# Reading a Basic Protein Surface: A Minibinder Against the Ribonuclease P Protein Component

## The chemical problem

The target is the ribonuclease P protein component from a Candidate Phyla bacterium, a protein whose relatives assist a catalytic RNA in maturing transfer RNA. The site is crowded with positive charge: Lys4, Lys5, Lys6, Lys18, Lys22, Lys52, Lys53, Lys65, Arg61, Arg69 and Arg89. Among these lie greasy or neutral patches, including Pro7, Val13, Ile17, Phe31, Thr49, Phe54 and Met87. A binder has to answer the charge without neglecting the packing.

The starting binder is a three-helix minibinder of 94 residues. Its first helix lies along most of the site, while helices 2 and 3 add acidic residues at the edges. Each variant below is compared with the parent, meaning the best design so far. All structures and all verdicts on binding are computed; nothing here has been measured.

Target sequence: MSFKKKPPTSPDVNRAIKRGVKHGNNCFAVFAVPCSDTNSLKPRLFTATISKKFIKKSVDRNLLKRRVRGIFAKNSALFEGKDVVVMARSGSSGLKTFKETEETLLSLFKLYGKTK

Starting binder sequence: DDDESPETIIYQIMAQLSLIDEMIDDLADENNPAYRAEIRRLERENDRLERRLDRIEAFARAGREREVYRQARELRRLIRDLYRRVDALWDRVF

Predicted structure:
């Protein structure tokens, strides 16, 4: 495991949070902004963000991150050409299953499909 | 650059600390004894910075926006320093 990819840089994340279109519920906040690299059509998920104050165990944070990544991948057509940040909020600690997580996150993702 | 709202600042800081926490977790998972003590020091610093964010959030809830901006400026400096240390270790390990 010597060649692990480094997570996305802070400037792209900060830009998505400052300039992006935001939608949120009690479990997640989603920010999506046109990709800074104009040559890229692939959506980039700068997943974040699961504060230790909401979900204390690393294994639980990693499970939620994996679920968010999977849900994003299934719906990435909504975000072509976009940089996306997903931030878990305090309500996310109550999400027990993939299906609950998916339903909650898709309620936000679908809002991006309505506008360009 | 435009001034950011307290809410935007808090989200940006949360994202930065979570990124750093993820990097530190990945470094720890390599279970390399050569770096174990350094990784523990980085973990403790990340935890310390999370507690500073808790205070900033308390200032925001209290309507003390000047304190939010003042404390966030210092916290961002500390986060940049922590990120540089973690980033350098990442390149040595991976």
């Amino acid at each position: 495991m010597s060649f692990k990819k480094k997570p996305p840089t802070s400037p792209d994340v900060n830009r998505a949070i400052k300039r992006g279109v935001k939608h949120g519920n009690n479990c997640f906040a989603v920010f999506a902004v046109p990709c800074s690299d104009t040559n890229s059509l692939k959506p980039r998920l700068f997943t974040a963000t699961i504060s230790k104050k909401f979900i204390k165990k690393s294994v639980d944070r990693n499970l939620l991150k994996r679920r968010v990544r999977g849900i994003f991948a299934k719906n990435s057509a909504l975000f072509e050409g976009k940089d996306v940040v997903v931030m878990a909020r305090s309500g996310s600690s109550g999400l027990k299953t993939f299906k609950e997580t998916e339903e909650t996150l898709l309620s936000l993702f679908k809002l991006y499909g309505k506008t360009k | 650059d435009d001034d950011e709202s307290p809410e935007t600042i808090i989200y940006q800081i949360m994202a930065q600390l979570s990124l750093i926490d993820e990097m530190i977790d990945d470094l720890a998972d390599e279970n390399n004894p050569a770096y174990r003590a350094e990784i523990r020091r980085l973990e403790r610093e990340n935890d310390r910075l999370e507690r500073r964010l808790d205070r900033i959030e308390a200032f925001a809830r209290a309507g003390r926006e000047r304190e939010v901006y003042r404390q966030a400026r210092e916290l961002r400096r500390l986060i940049r320093d922590l990120y540089r240390r973690v980033d350098a270790l990442w390149d040595r390990v991976f």

## The first helix, from Lys4 to Lys22

Predicted binding affinity following D26L turns out unchanged, so the parent stays. Binder residue 26 sits late in helix 1, where Asp26 packs against the target's Lys4. Leu26 only grazes that lysine. The aspartate's contact seems to be worth little here, perhaps because neighboring lysines keep other partners.

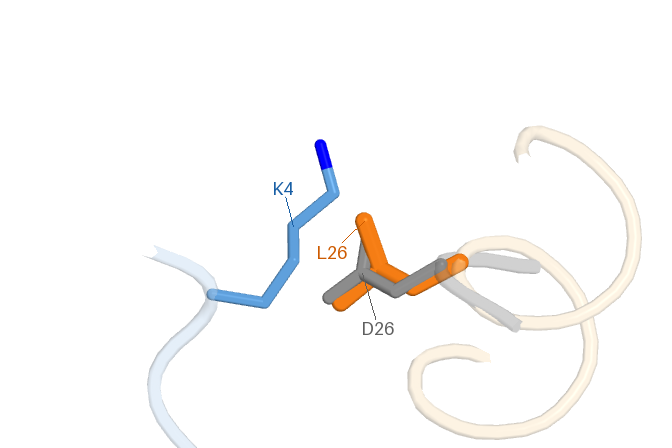
Close-up of D26L beside the target's Lys4, with the old side chain in gray, the new one in orange and the target in blue. Each close-up shows one of several predicted models, with close polar atoms joined by dashes; only those that persist from model to model count as bonds in the text.

Y11D against the target: favorable, the model predicts, and this variant becomes the parent. Tyr11, near the start of helix 1, packs on the target's Ile17, Lys22, Ala29, Phe31 and Met87. Asp11 gives up part of that packing, keeps Phe31 and Met87, and forms a salt bridge with Lys22. Elsewhere, the binder's Gln16 gains a hydrogen bond to Asn14, and Leu19 trades Pro7 for Val13. A likely reason is that a smaller, polar side chain suits this mixed, lysine-containing spot better than a bulky ring.

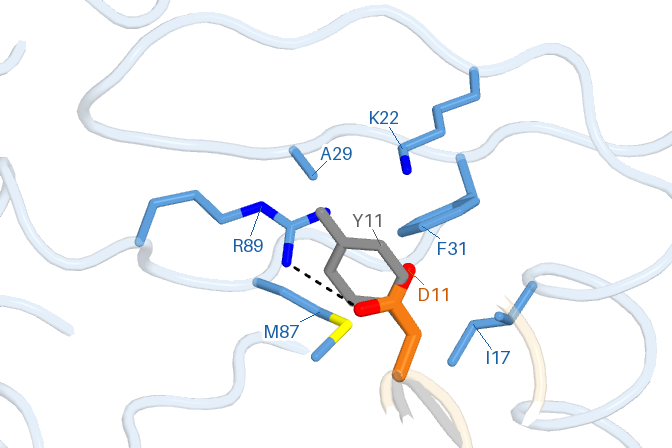
Close-up of Y11D with the target's Ile17, Lys22, Ala29, Phe31, Met87 and Arg89.

The binder with T8D is predicted to be a much weaker hit than the parent, which therefore stays. Thr8, one turn before position 11, packs on the target's Lys18. Asp8 forms no salt bridge with that lysine and merely brushes Ile17, while the binder's Gln12 loses its hydrogen bond to the backbone of Asn14. The lost contacts probably matter: a negative charge near a lysine is of little use if the two do not pair.

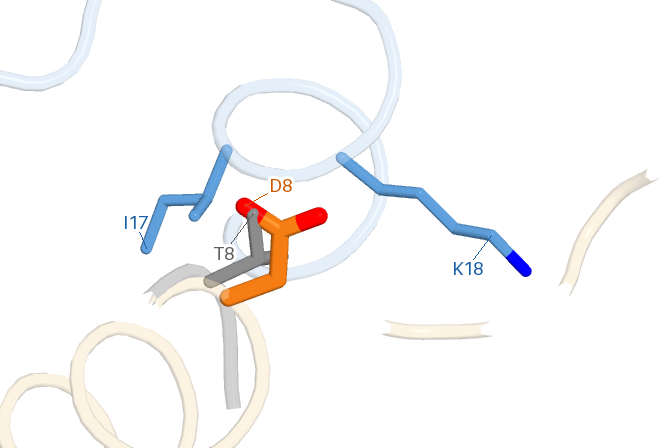
Close-up of T8D with the target's Ile17 and Lys18.

Relative to the parent, D2E + Q16N + S18A makes a better binder of the target, by prediction, and the triple variant becomes the parent. Residue 2, in the N-terminal loop, goes from a marginal touch on Lys18 to no lasting contact. In helix 1, Gln16 hydrogen-bonds to the target's Ser10 and Asn14, whereas Asn16 keeps only Asn14. Ser18 and Ala18 both pack on Thr49. These contacts do not explain the gain, and the three replacements cannot be credited separately.

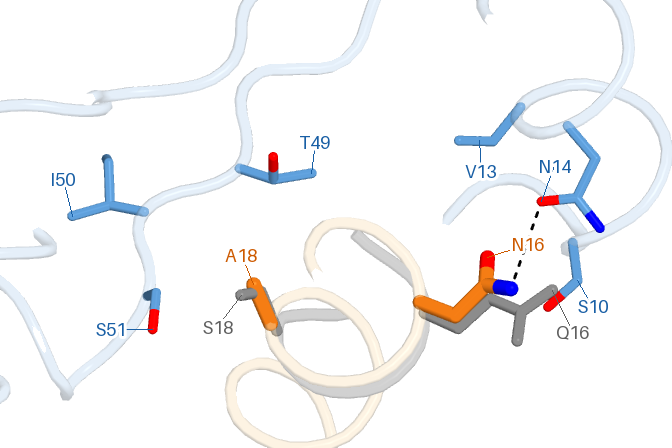
Close-up of Q16N and S18A with the target's Ser10, Val13, Asn14, Thr49, Ile50 and Ser51.

## The third helix and the target's N-terminal loop

The Y83R variant probably binds as strongly as the parent, according to the prediction, and is not carried forward. Tyr83, in helix 3, hardly meets the target's Lys6. Arg83 reaches the backbone of Pro7 and Pro8 with hydrogen bonds, and the binder's Asn16 picks up Ser10. One possible reason these additions bring no net gain is that they place another positive charge beside a lysine-rich loop.

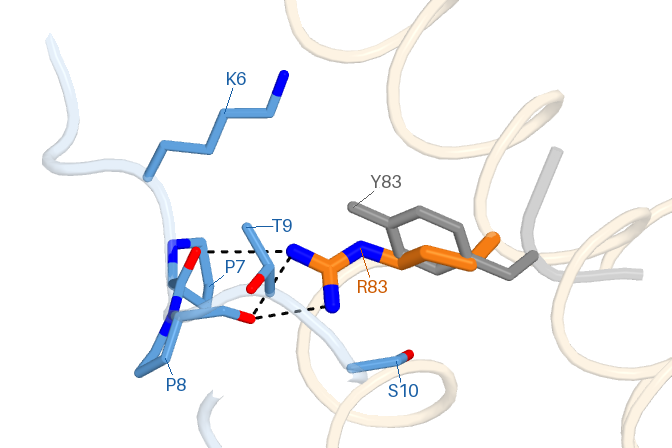
Close-up of Y83R with the target's Lys6, Pro7, Pro8, Thr9 and Ser10.

Predicted binding affinity following N16S + E30L + W90Y turns out much lower, and the parent stays. In helix 1, Asn16 loses its hydrogen bond to the target's Asn14 on becoming serine, which only skims Ser10 and Asn14. Residue 30 has no steady contact either way. In helix 3, Trp90 packs on Lys4, Lys6 and Pro7, but Tyr90 keeps only Lys6. The smaller aromatic ring and the shorter polar side chain may both cost contact, though this variant cannot say which replacement does the harm.

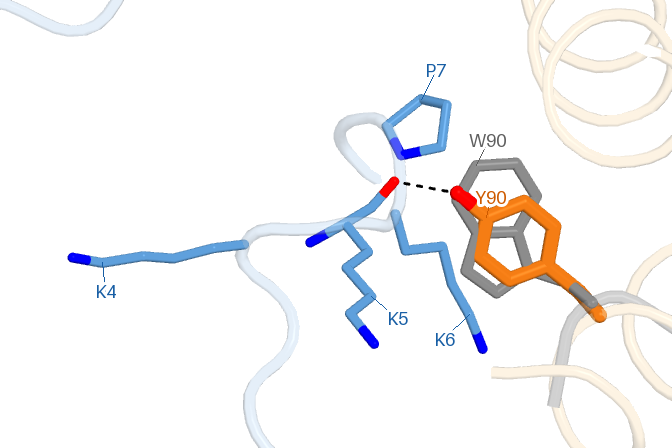
Close-up of W90Y with the target's Lys4, Lys5, Lys6 and Pro7.

## The middle of the first helix, around Met87

M14E against the target: no effect, as predicted, so the parent is kept. Met14 packs on the target's Ser51, Phe54 and Met87. Glu14 holds on to Phe54 and Met87 and adds salt bridges with Lys53 and Arg89; the binder's Asp11 also pairs with Arg89. Meanwhile, Asp54 in the binder's helix 2 lets go of Lys53. The new charge pairs may simply be balanced by what is lost.

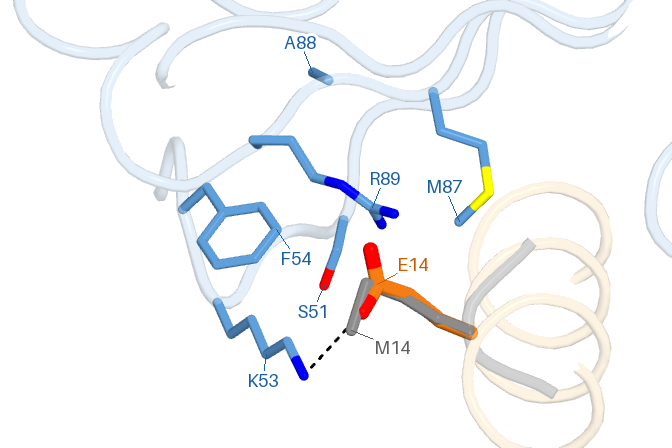
Close-up of M14E with the target's Ser51, Lys53, Phe54, Met87, Ala88 and Arg89.

The binder with D11N is predicted to be a comparable hit to the parent, which stays in place. Asp11 bridges to the target's Lys22 and packs on Phe31 and Met87; Asn11 retains only the Met87 contact. The binder's Glu4 gains a salt bridge with Lys18, which may compensate. Full charge at position 11 therefore looks dispensable, even though aspartate there is predicted to beat tyrosine.

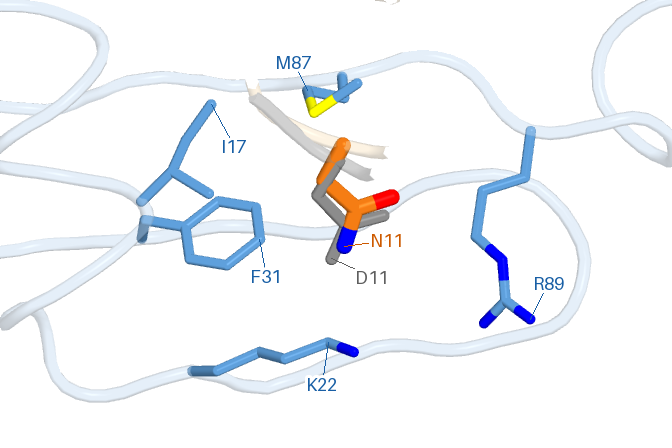
Close-up of D11N with the target's Ile17, Lys22, Phe31, Met87 and Arg89.

## Position 18 and the strand at Thr49

Relative to the parent, A18E + E50N makes a poorer binder of the target, by prediction, and the parent stays. Ala18 packs on the target's Thr49; Glu18 does too, and adds a salt bridge with Lys65. In helix 2, Glu50's faint touch on Ser51 and Lys52 vanishes with asparagine. Nearby, the binder's Met14 loses Phe54, Ala15 loses Met87, and Asp11 swaps Lys22 for Arg89. The larger side chain at position 18 may disturb its neighbors' packing by more than its new charge pair repays.

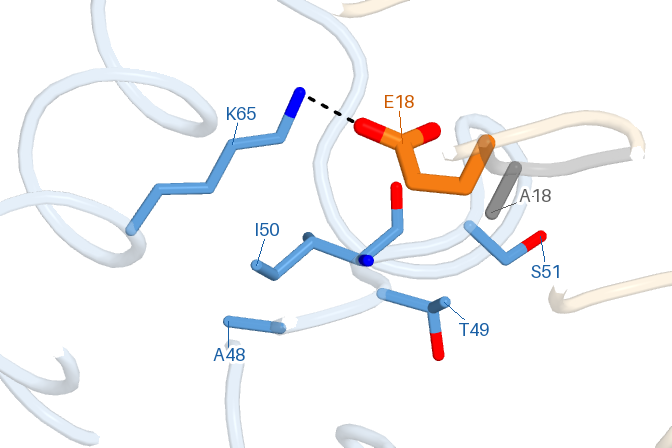
Close-up of A18E with the target's Ala48, Thr49, Ile50, Ser51 and Lys65.

The A18Q + E50K variant probably binds far less strongly, on the model's evidence, and the parent stays. Gln18 makes only glancing contact with the target's Ala48, Thr49, Ile50 and Ser51, in place of alanine's packing on Thr49. Lys50 touches nothing steadily. The binder's Met14 again loses Phe54, and Asp21 loses both its packing and its salt bridge with Lys52. Bulk at position 18 and an added positive charge facing a basic target are both plausible culprits, and they are not separated here.

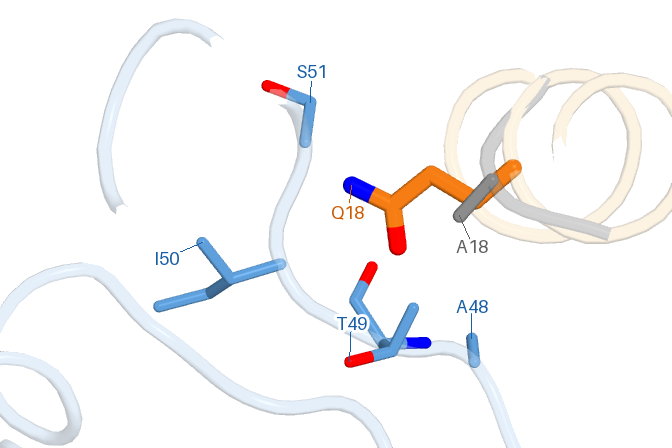
Close-up of A18Q with the target's Ala48, Thr49, Ile50 and Ser51.

## The first helix near Lys52 and Lys65

Predicted binding affinity following E22D + M23Q turns out unchanged, and the parent is retained. Glu22 packs on the target's Lys65 and bridges to both Lys65 and Arg69; the shorter Asp22 keeps only the Lys65 bridge. Met23 and Gln23 both pack on Pro7. Keeping one charge pair and the proline contact may be enough.

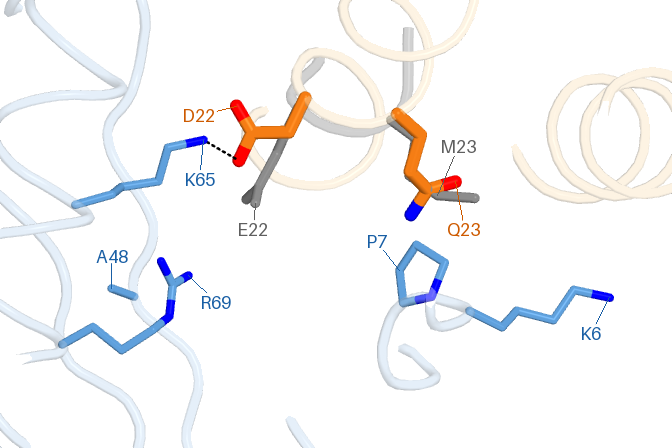
Close-up of E22D and M23Q with the target's Lys6, Pro7, Ala48, Lys65 and Arg69.

M14E + D21Q against the target: favorable, the model predicts, and the double variant becomes the parent. Glu14 now keeps all of methionine's packing, on Ser51, Phe54 and Met87, while bridging to Lys53 and Arg89. Gln21 still packs on Lys52 but gives up aspartate's salt bridges with Lys52 and Arg61. The binder's Asp54 and Asn46 lose contacts with Lys53 and Lys52, respectively. Since M14E alone is level with this same parent, the gain appears only with D21Q present. D21Q alone is untested, and the contacts do not settle how it helps.

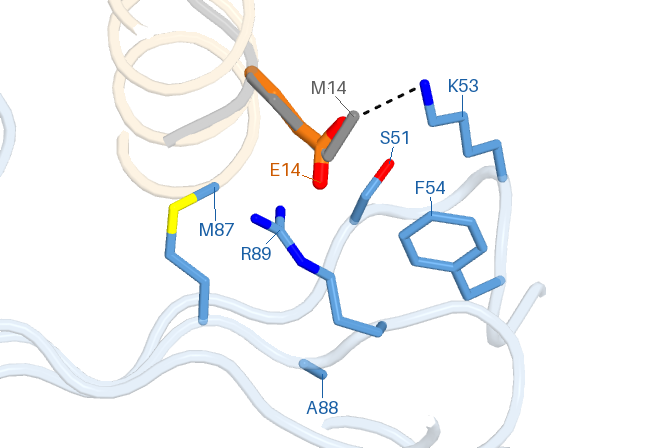
Close-up of M14E, from the variant that also carries D21Q, with the target's Ser51, Lys53, Phe54, Met87, Ala88 and Arg89.

## Returning to Thr49 and Asn14

The binder with A18S + F59Y is predicted to be a comparable hit to the parent, which stays. Ser18 touches the target's Thr49, Ile50 and Ser51 only lightly, where alanine packs on Thr49. Residue 59, in helix 2, has no steady target contact before or after. The binder's Glu22 loses its bridge to Arg69. Serine is nearly as small as alanine, which may be why it is tolerated.

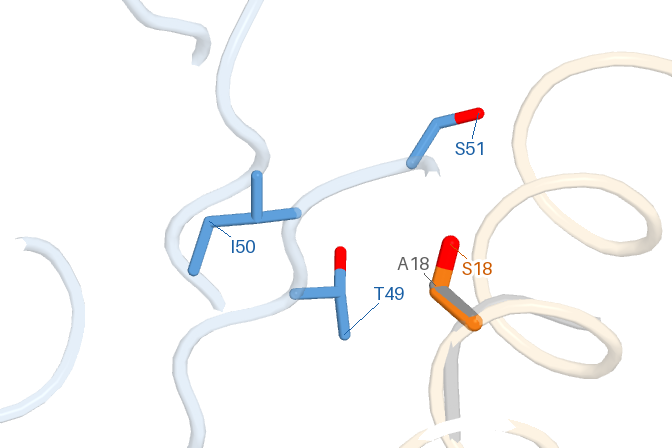
Close-up of A18S, from the variant that also carries F59Y, with the target's Thr49, Ile50 and Ser51.

Relative to the parent, T8Q + A18L makes a far poorer binder of the target, by prediction, so the parent stays. Thr8 packs on Ile17 and Lys18; Gln8 instead hydrogen-bonds to the backbone of Lys18. Leu18 packs on Ala48, Ile50 and Ser51, but the binder's neighboring Leu19 loses Thr49 and Glu14 loses Lys53. Leucine's extra size may displace these neighbors, although the change at position 8 could share the blame.

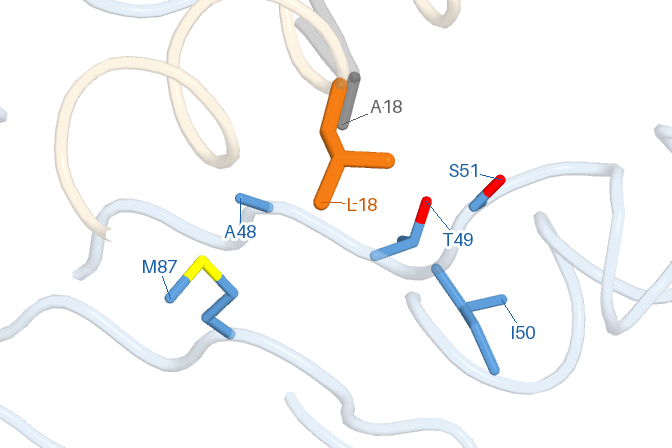
Close-up of A18L with the target's Ala48, Thr49, Ile50, Ser51 and Met87.

The A15H + N16Y variant probably binds much less strongly, the prediction suggests, and the parent stays. Ala15 packs on the target's Met87. His15 turns to Val13, Ile17, Thr47 and Thr49, with a hydrogen bond to Thr49. Tyr16 keeps asparagine's hydrogen bond to Asn14 and adds packing on Ser10 and Asn14. Yet the binder's Gln12 loses Asn14 entirely, and Asp11 loses Met87. Two larger rings may crowd out established contacts, so gaining contacts at the replaced positions is no guarantee of a gain overall.

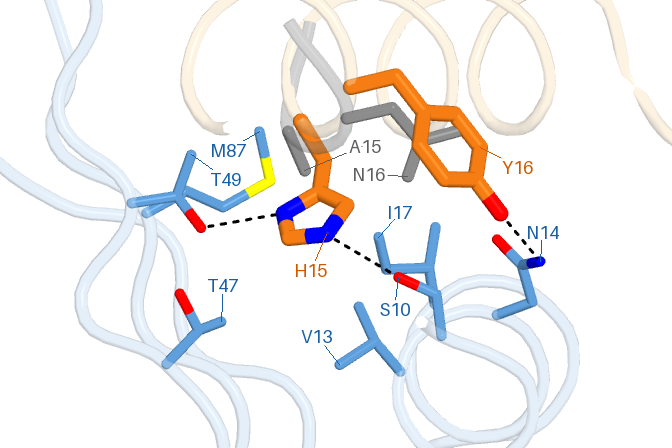
Close-up of A15H and N16Y with the target's Ser10, Val13, Asn14, Ile17, Thr47, Thr49 and Met87.

Predicted binding affinity following A18S turns out unchanged, and the parent stays. This is the serine replacement on its own: packing on Thr49 again gives way to light touches on Thr49, Ile50 and Ser51, while the binder's Asn16 gains a hydrogen bond to Ser10. Small size seems to matter more at position 18 than the choice between alanine and serine.

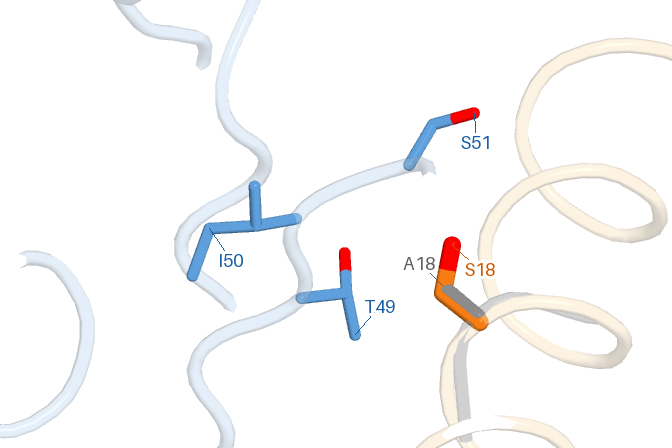
Close-up of A18S as a single replacement, with the target's Thr49, Ile50 and Ser51.

## Contacts at Pro7, Val13 and Lys6

L19I + L53F against the target: no effect, as predicted, and the parent stays. Leu19 and Ile19 pack alike on the target's Pro7, Val13 and Thr49, as might be expected of two greasy side chains of equal size. In helix 2, Leu53's faint touch on Lys53 disappears with phenylalanine. The binder's Asp1 gains a salt bridge with Lys18.

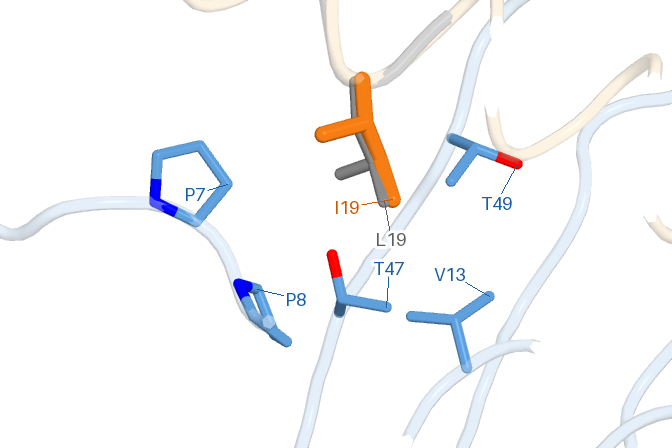
Close-up of L19I with the target's Pro7, Pro8, Val13, Thr47 and Thr49.

The binder with D91E is predicted to be a comparable hit to the parent, which is kept. Near the end of helix 3, Asp91 and Glu91 both form a salt bridge with the target's Lys6. The shared negative charge probably accounts for the tie.

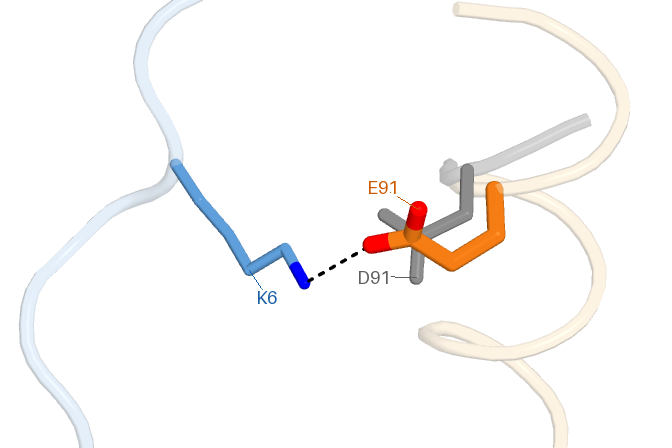
Close-up of D91E with the target's Lys6.

## The assembled interface

The overall best design is the M14E + D21Q variant, which also carries Y11D, D2E, Q16N and S18A. It is predicted to bind far better than the starting design, and its computed interface is a confident one.

Final binder sequence: DEDESPETIIDQIEANLALIQEMIDDLADENNPAYRAEIRRLERENDRLERRLDRIEAFARAGREREVYRQARELRRLIRDLYRRVDALWDRVF

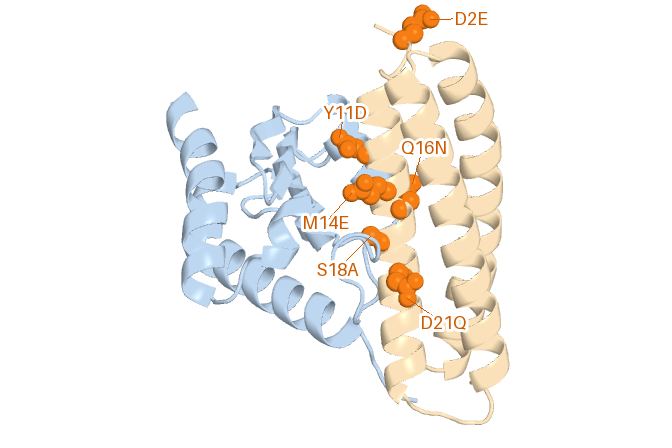
The whole final complex, with the target in pale blue, the binder in pale orange, and the side chains that differ from the start shown as orange spheres.

## What this target wants from a binder

The predictions favor a first helix that alternates small or greasy contacts with acidic ones. Position 11 prefers a small polar residue to tyrosine, and aspartate and asparagine are level there. Position 14, facing Phe54, Met87, Lys53 and Arg89, accepts methionine or glutamate; glutamate belongs to the best design, but its benefit appears only alongside D21Q.

Position 18, against Thr49, should stay small. Alanine and serine are level, while glutamate, glutamine and leucine all appear in losing variants, each with a second replacement. Position 19 wants a greasy side chain for Pro7, Val13 and Thr49, and leucine or isoleucine seems to serve. At position 8, threonine is the safe choice: aspartate alone is costly, and glutamine appears in a losing pair. Alanine at 15 and asparagine at 16 also look worth keeping, though the evidence against their substitutes comes only from combinations.

Around the edges, acids at positions 22 and 91 meet Lys65 and Lys6, and either aspartate or glutamate seems adequate. Tryptophan at 90 covers the lysine-rich loop and is best left alone, with the caution that tyrosine was tried there only in company. Position 26 tolerates leucine, so not every acid near a lysine is essential.

What to avoid, then, is bulk where helix 1 lies close to Thr49, and the assumption that any negative charge will help on a basic surface. The predictions favor charge that finds a partner while leaving the neighboring packing intact.